# A two-helix minibinder against a bacterial amino acid-binding protein

The target was a bacterial amino acid-binding protein, or possibly one domain of it: MKIYQLSVFLENRPGALVEPIRLLAAAEINLDVIVLVDSTEFGILRLIIRDWRCALDLLQSAGCAVNVVELVAVGAVDEPGGLARVLEAIEPAGVNVEYMFGFGRAQGGAAALMLRFDDPDRALAALANAQIDILSIDDLLPQED

The starting design was a 63-residue minibinder: NRKERDKEIKIEIAKEILEYFINVGKQYEKEKEENGMTEEEFIEKYGKPVARALKIYLKILAQ

The predicted pose of the binder on its target:
Amino acid sequence: MKIYQLSVFLENRPGALVEPIRLLAAAEINLDVIVLVDSTEFGILRLIIRDWRCALDLLQSAGCAVNVVELVAVGAVDEPGGLARVLEAIEPAGVNVEYMFGFGRAQGGAAALMLRFDDPDRALAALANAQIDILSIDDLLPQED
Amino acid sequence: NRKERDKEIKIEIAKEILEYFINVGKQYEKEKEENGMTEEEFIEKYGKPVARALKIYLKILAQ
């Protein structure tokens, strides 16, 4: 139960950021989660989109350099000790967390934590064994309308 | 500090671009085997994205 992220590589020049966003908007693709990793000269636009395969094809056809990244989403991290519980659950598996980010937008107001692992399958197994609440794309994103 | 953070972000970008090159190569092998994709078709589909990623990568290395 993986979440798929698109990573769009950008030069830091006028118009570079808006180009992929305009393409997706013209195709009426919702941008549900947007993260920009930016330096003075370059950037990565990170996107989580329900229909990520459609978005990928559109962006690639337009000449964008886009990578697909596997993420794991977990819930119940806004309670005291929630993050520590997640990190303790994966510790025995010896997986590395490449990066993580959170946002508070789950249905009913529960926060979600997105994690990139070097070995997402091993991480998923450790999280399931620890009975951590692993979120699907439907858990993360609002229903239609 | 800000200069050290900027270097760290550039390294992160470069690492993800290397991942991108590996993934494009794997995708080409898959499309060749499954769909009979020719080298010319691969260049038509991936040439511009790969060239864009390569320009970014080379600029990072020049620093």

The site lay mainly on the target's strands, where F9, F42 and I44 offered a hydrophobic surface. Around them were the charged E11, R46 and R116 and the loops at S39–E41 and G63–A65. No binder was made or assayed; all structures and binding effects were computed.

Each step edited the reference, meaning the best design so far, and was compared with it. Edits always name binder residues.

## The strand face and the G63 loop

Step 1 was E16D+Y20R+K59Q. In the binder, E16 lay against target F9 and I44 and paired with R46, Y20 covered target F9 and A65–N67, and K59 paired with target E11 beside F42. Binding after these edits was predicted to be greatly reduced. The variant could not be placed reliably. Lost aromatic packing or disturbed salt bridges may have contributed, but the edits could not be separated.

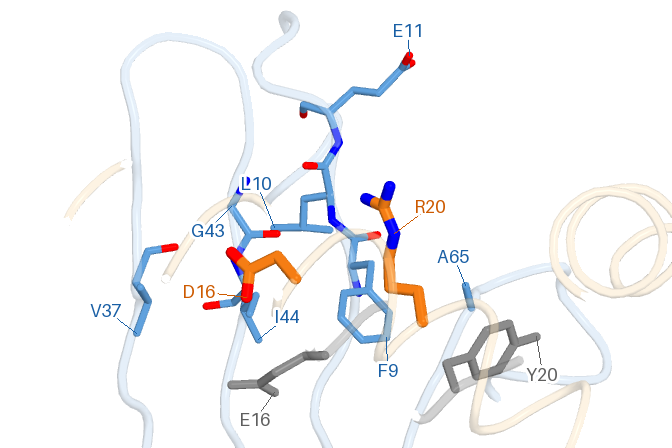
E16D+Y20R laid onto the earlier design's pose near target F9, I44 and A65, with old side chains gray, new ones orange and target residues blue. In every panel, a dashed line is a polar contact in that particular model; the text goes by what most predictions agree on, which may be fewer bonds.

Step 2, I13M, changed a first-helix residue seated on target F42, G43 and I44. The modelled complex was much weaker. Methionine reached the same residues, but binder D6 lost its packing and side-chain hydrogen bond with target T40, and binder K10 lost its salt bridge to target E41. The longer, unbranched side chain may have shifted this end of the helix.

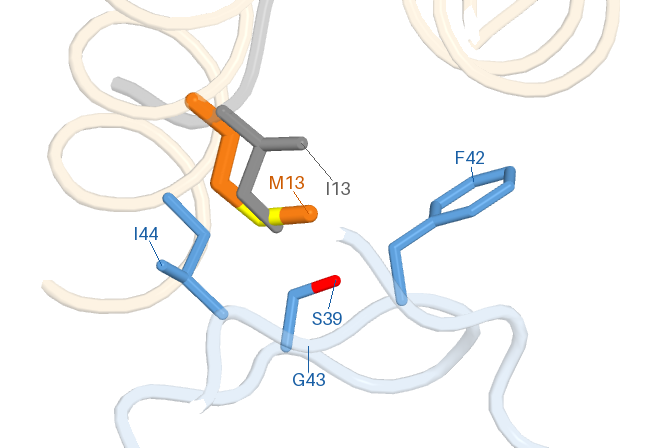
I13M beside target F42, G43 and I44.

Step 3, R52K, replaced a second-helix arginine that grazed target G63 and C64. The variant was predicted to preserve affinity. Lysine donated a hydrogen bond to the backbone of G63, perhaps too exposed to solvent to add much.

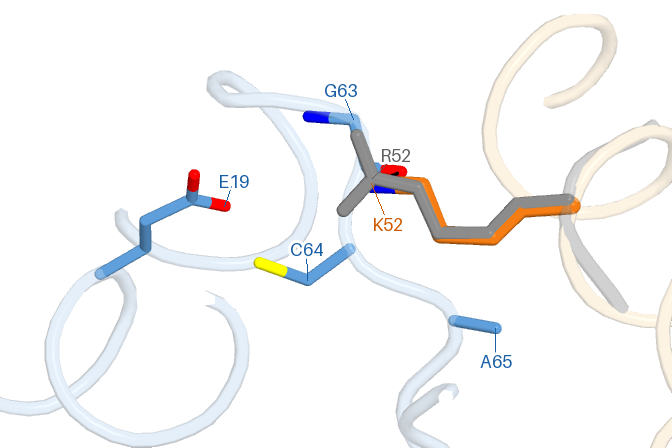
R52K with target E19, G63, C64 and A65.

Step 4, K45R, altered a second-helix residue with no lasting target contact. Predicted binding was essentially unchanged. Arginine only brushed target Q60, as might be expected of a conservative exchange at the rim. Elsewhere, binder K55 came near the like-charged target R13.

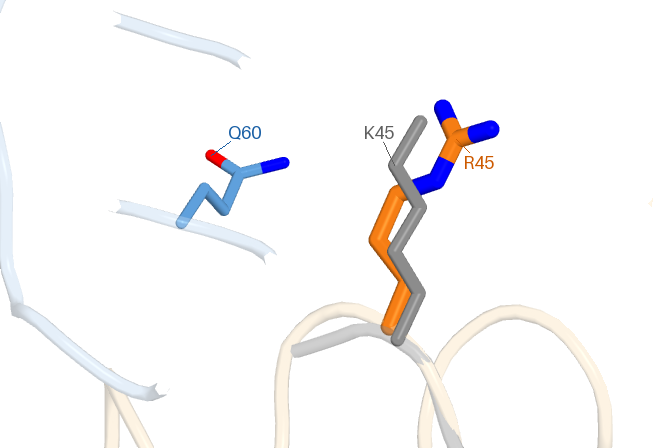
K45R near target Q60.

Step 5, K48N, replaced a lysine that just reached target G63. With it, the complex was predicted to be far weaker, and no dependable pose emerged. So marginal a contact does not explain this, although asparagine's low helix propensity might.

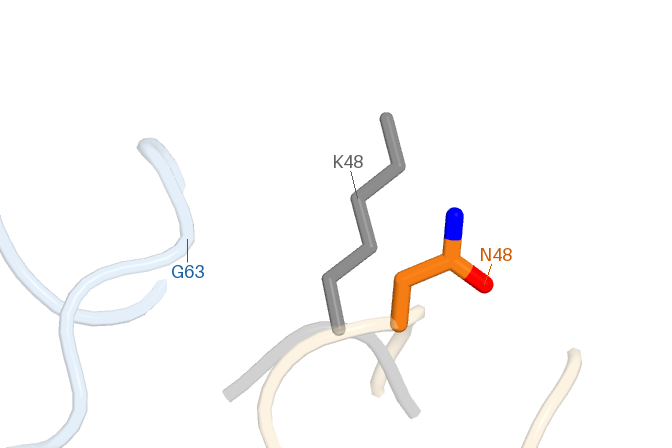
K48N near target G63.

## The first helix and its polar partners

Step 6 was K10L+I11E+E41D. Binder K10 rested on target S39 and F42 and paired with target E41, while binder I11 and E41 lay outside the interface. The combination was predicted to lower affinity sharply. Its placement was uncertain, and no single edit could be held responsible.

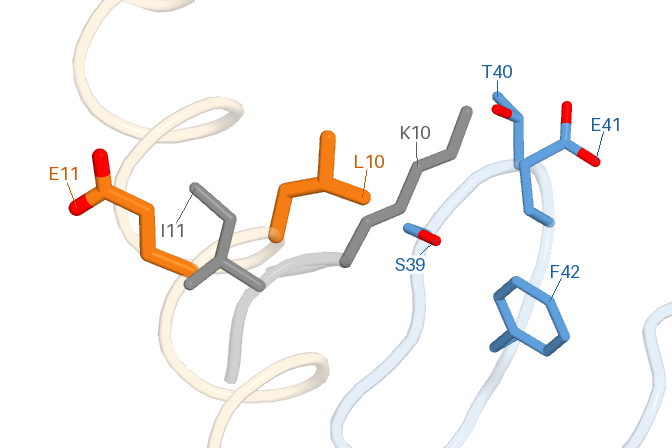
K10L+I11E with target S39, T40, E41 and F42.

Step 7, Y20D, replaced the ring spanning target F9, A65, V66 and N67. Computed binding fell steeply, and the binder had no well-defined position. A short, charged aspartate probably could not cover this largely nonpolar patch and would be costly to bury there.

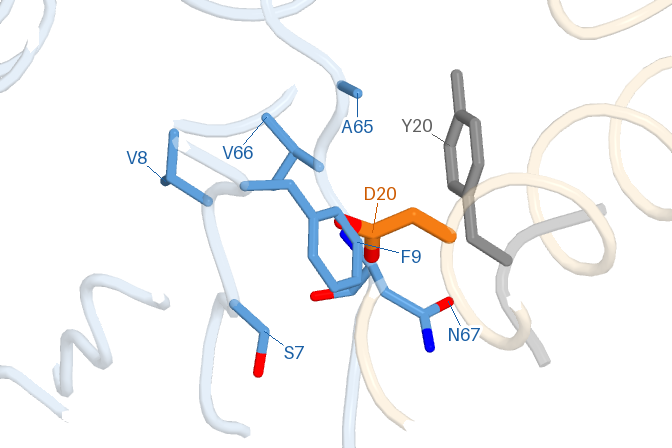
Y20D laid onto the earlier design's pose, by target F9, A65, V66 and N67.

Step 8 was D6E+E16W+A53G. Binder D6 hydrogen-bonded to the side chain and backbone of target T40, E16 paired with target R46, and A53 lightly touched target A65. The predicted complex was much weaker and lacked a reliable pose. Tryptophan cannot form the salt bridge, glutamate reaches further than aspartate, and glycine tends to destabilize helices; any of these could have mattered.

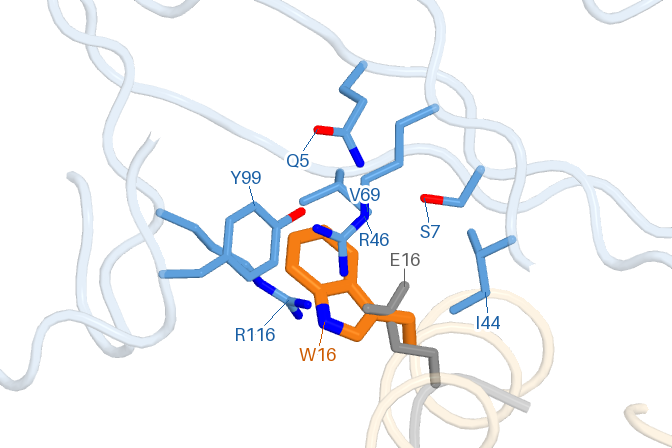
E16W laid onto the earlier design's pose, among target S7, I44, R46 and R116.

Step 9 was E12F+K45E+I56V. Binder E12 paired with target R46, K45 had no stable partner, and I56 sat against target F9, L10, E11 and F42. The variant was predicted to lose much of its affinity. Phenylalanine packed against target V37, I44 and Y99, and E45 skimmed target Q60, but valine retained only F42. Binder E16 also switched from target R46 to R116. The new aromatic contacts apparently did not offset the abandoned R46 and the thinner packing at position 56.

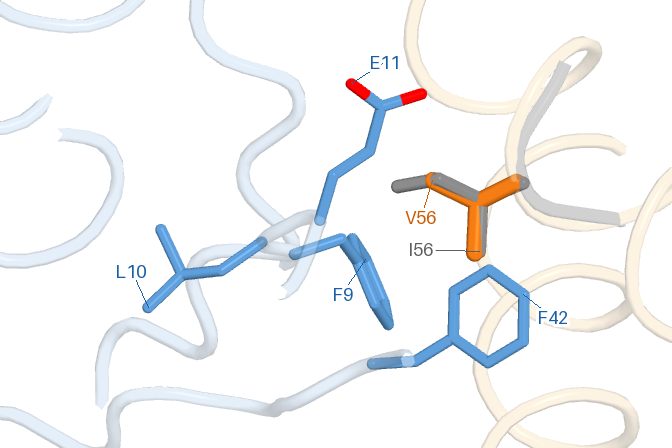
I56V with target F9, L10, E11 and F42.

Step 10 was K10L+I43E+L58D. Of these binder residues, only K10 engaged the target, at S39, F42 and E41. Binding was predicted to stay about level. Leucine kept the packing without the salt bridge, and neither new acid engaged the target. Binder E16 gained a hydrogen bond to target S7, while D6 lost its packing with target T40. The lysine's salt bridge therefore seemed dispensable.

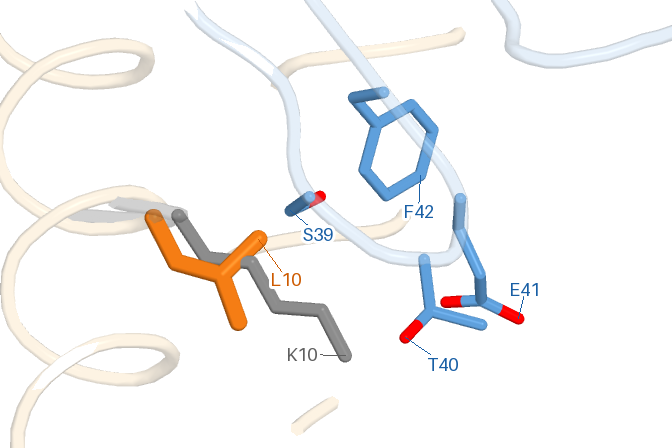
K10L beside target S39, E41 and F42.

Step 11 was I9N+K10L+E16D. Binder I9 lay on target D38 and S39, next to K10 on S39 and F42, while E16 paired with target R46. The modelled complex was considerably weaker. Asparagine hydrogen-bonded to the backbone of D38 but left S39, leucine kept its packing, and aspartate paired with both R46 and R116. Binder D6 again lost packing with target T40. Since K10L had been tolerated in step 10, I9N or E16D seemed likelier causes, despite their new polar contacts.

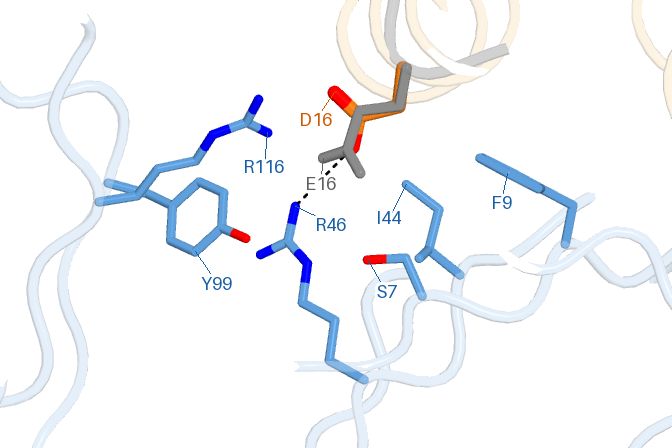
E16D among target F9, I44, R46 and R116.

Step 12 was E19R+K45F+I56V. Binder E19 formed a salt bridge with target R116, K45 was unengaged, and I56 packed by target F9 and F42. Predicted affinity dropped markedly, and no trustworthy pose was found. An arginine facing R116 would be expected to repel it, and valine had covered less surface in step 9, but neither effect was isolated.

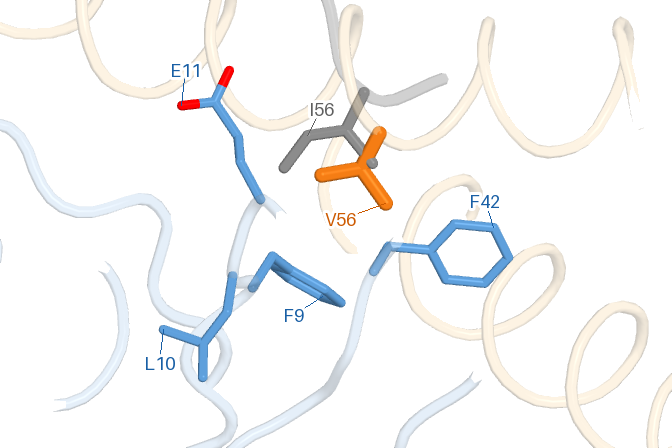
I56V near target F9, L10, E11 and F42.

## The S39 loop and the binder's outer surface

Step 13, K10E, reversed the charge of the residue lying on target S39 and F42 and paired with target E41. Binding was predicted to improve, and the variant became the reference. Glutamate kept the packing and hydrogen-bonded to S39, which seemingly outweighed the like charge of E41 nearby. Elsewhere, binder E16 gained a hydrogen bond to target S7, binder R52 paired with target E19, and binder D6 lost packing with target T40.

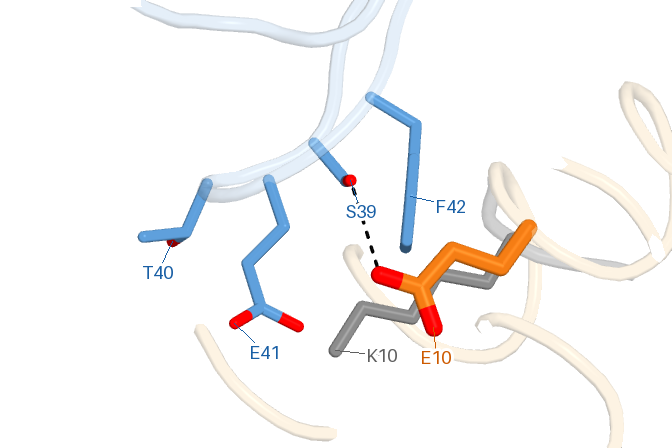
K10E with target S39, T40, E41 and F42.

Step 14, E41D+F42Y+I43E, changed consecutive residues of the binder's second helix, none in regular contact with the target. The complex was predicted to be far weaker, with no secure placement. Interface contacts offered no explanation, though the binder's own fold may have been disturbed.

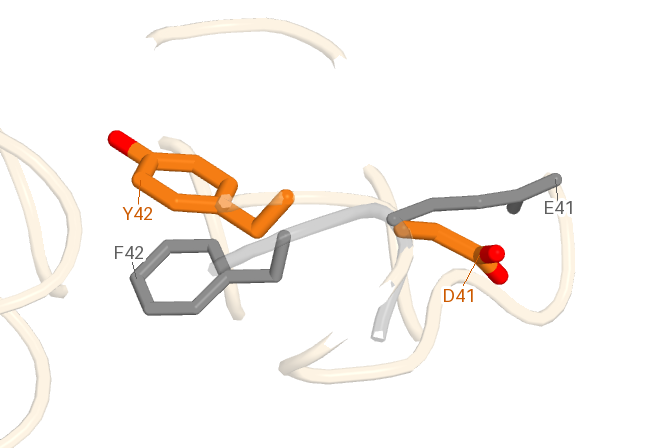
E41D+F42Y laid onto the earlier design's pose, with no target residue close enough to draw.

Step 15 was R52K+L54K+L61M. Binder R52 now paired with target E19, whereas L54 and L61 lay off the interface. The variant was predicted to enhance affinity and became the reference, retaining K10E. K52 exchanged the salt bridge for a hydrogen bond to the backbone of target G63, while K54 and M61 stayed clear of the target. R52K alone had been neutral in step 3, so the gain may have depended on the other edits or on the new background.

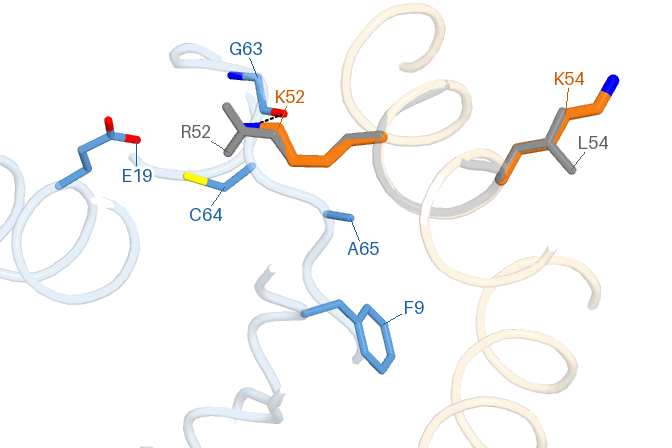
R52K+L54K with target F9, E19, G63, C64 and A65.

Step 16, E10L, replaced the glutamate hydrogen-bonded to target S39. Predicted binding was reduced. Leucine still packed against S39 and F42 and removed the like charge near target E41, but could not form the hydrogen bond. That bond thus appeared to distinguish glutamate from both leucine and lysine.

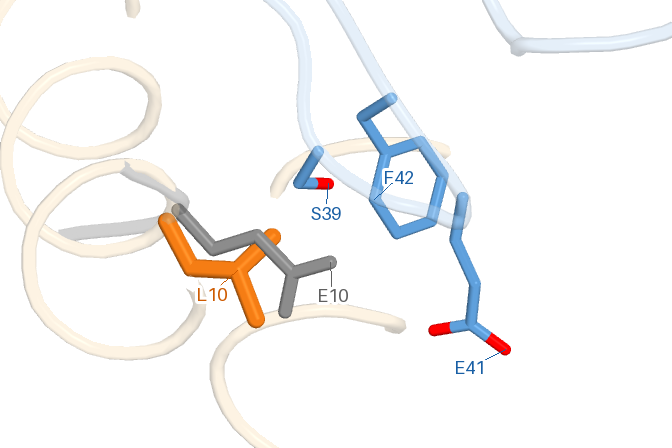
E10L beside target S39, E41 and F42.

Step 17, I22E+Q27E+Y28F, changed first-helix residues that did not engage the target. The computed complex was about as tight as the reference. The replacements also remained outside the interface, which probably explained their tolerance.

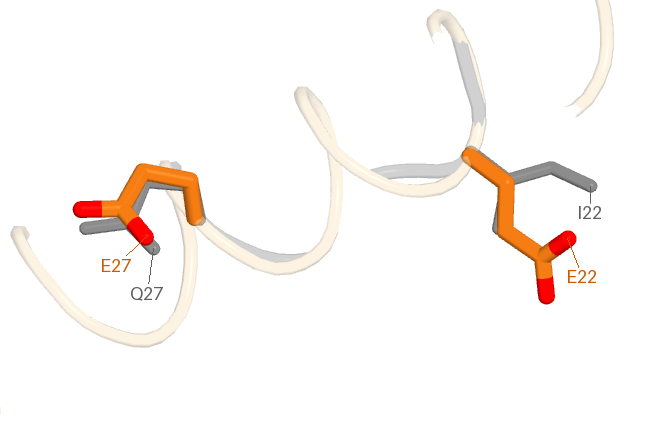
I22E+Q27E, with no target residue within drawing range.

Step 18 was E10L+K54L+Q63N. Binder E10 hydrogen-bonded to target S39, K54 had no target partner, and the terminal Q63 hydrogen-bonded to target E41. The variant was predicted to lower affinity greatly and could not be positioned with confidence. The loss exceeded that from E10L alone, suggesting an added cost from restoring L54, shortening Q63, or both.

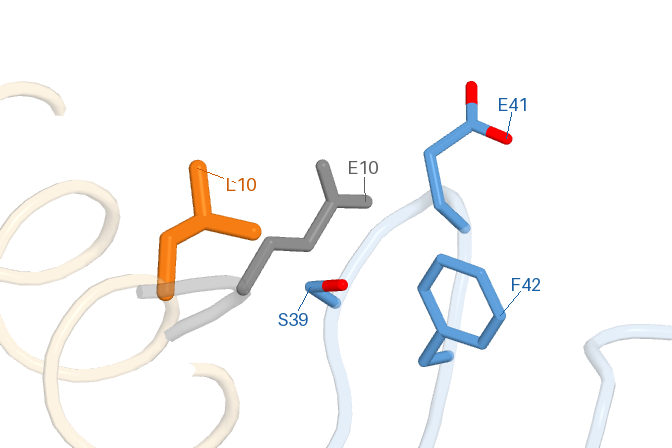
E10L near target S39, E41 and F42.

Step 19, I11E, altered a first-helix residue outside the interface. Binding was predicted to remain about the same. Glutamate likewise found no target partner, and its tolerance here suggested that it had not by itself caused the loss in step 6.

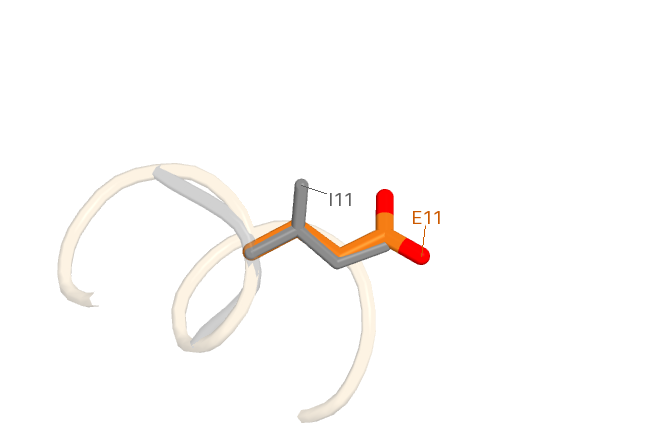
I11E, with no target residue near enough to show.

## The interface as a whole

The best design came from step 15 and carried K10E+R52K+L54K+L61M: NRKERDKEIEIEIAKEILEYFINVGKQYEKEKEENGMTEEEFIEKYGKPVAKAKKIYLKIMAQ

It was predicted to bind far better than the starting design, with a confidently modelled interface.

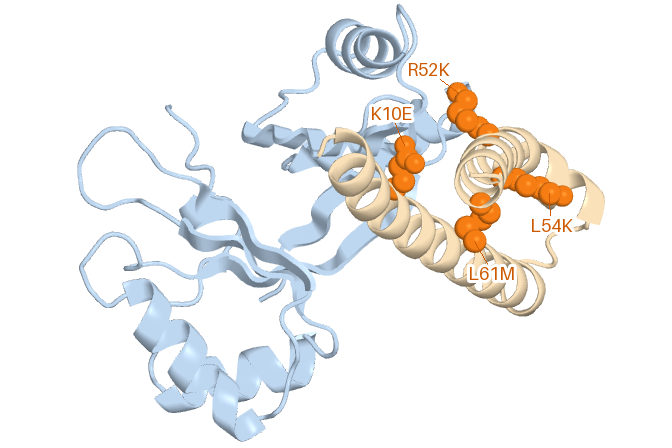
The final complex, with the target pale blue, the binder pale orange and side chains that differ from the start as orange spheres.

The predictions favored a hydrophobic centre in which binder I13, I17, Y20, I56 and I60 covered target F9, F42 and I44. Single edits supported isoleucine over methionine at position 13 and tyrosine over aspartate at 20. Evidence for isoleucine at 9 and 56 came only from combined edits.

Around that centre, the models favored glutamates at binder positions 12, 16 and 19 facing target R46 and R116, and lysines at 55 and 59 facing target E11. Hydrogen bonds completed the rim, from binder D6 to target T40, N23 to N67, K52 to G63 and Q63 to E41, though most were not tested alone. Position 10 did best with glutamate, which could both pack and hydrogen-bond to target S39.

The predictions argued against shrinking the central side chains, placing asparagine at binder position 48, or making combined edits that removed the acids facing the target's arginines. Binder positions 11, 22, 27 and 28 tolerated change, but distance from the target was no guarantee, as the joint edit of binder positions 41–43 showed.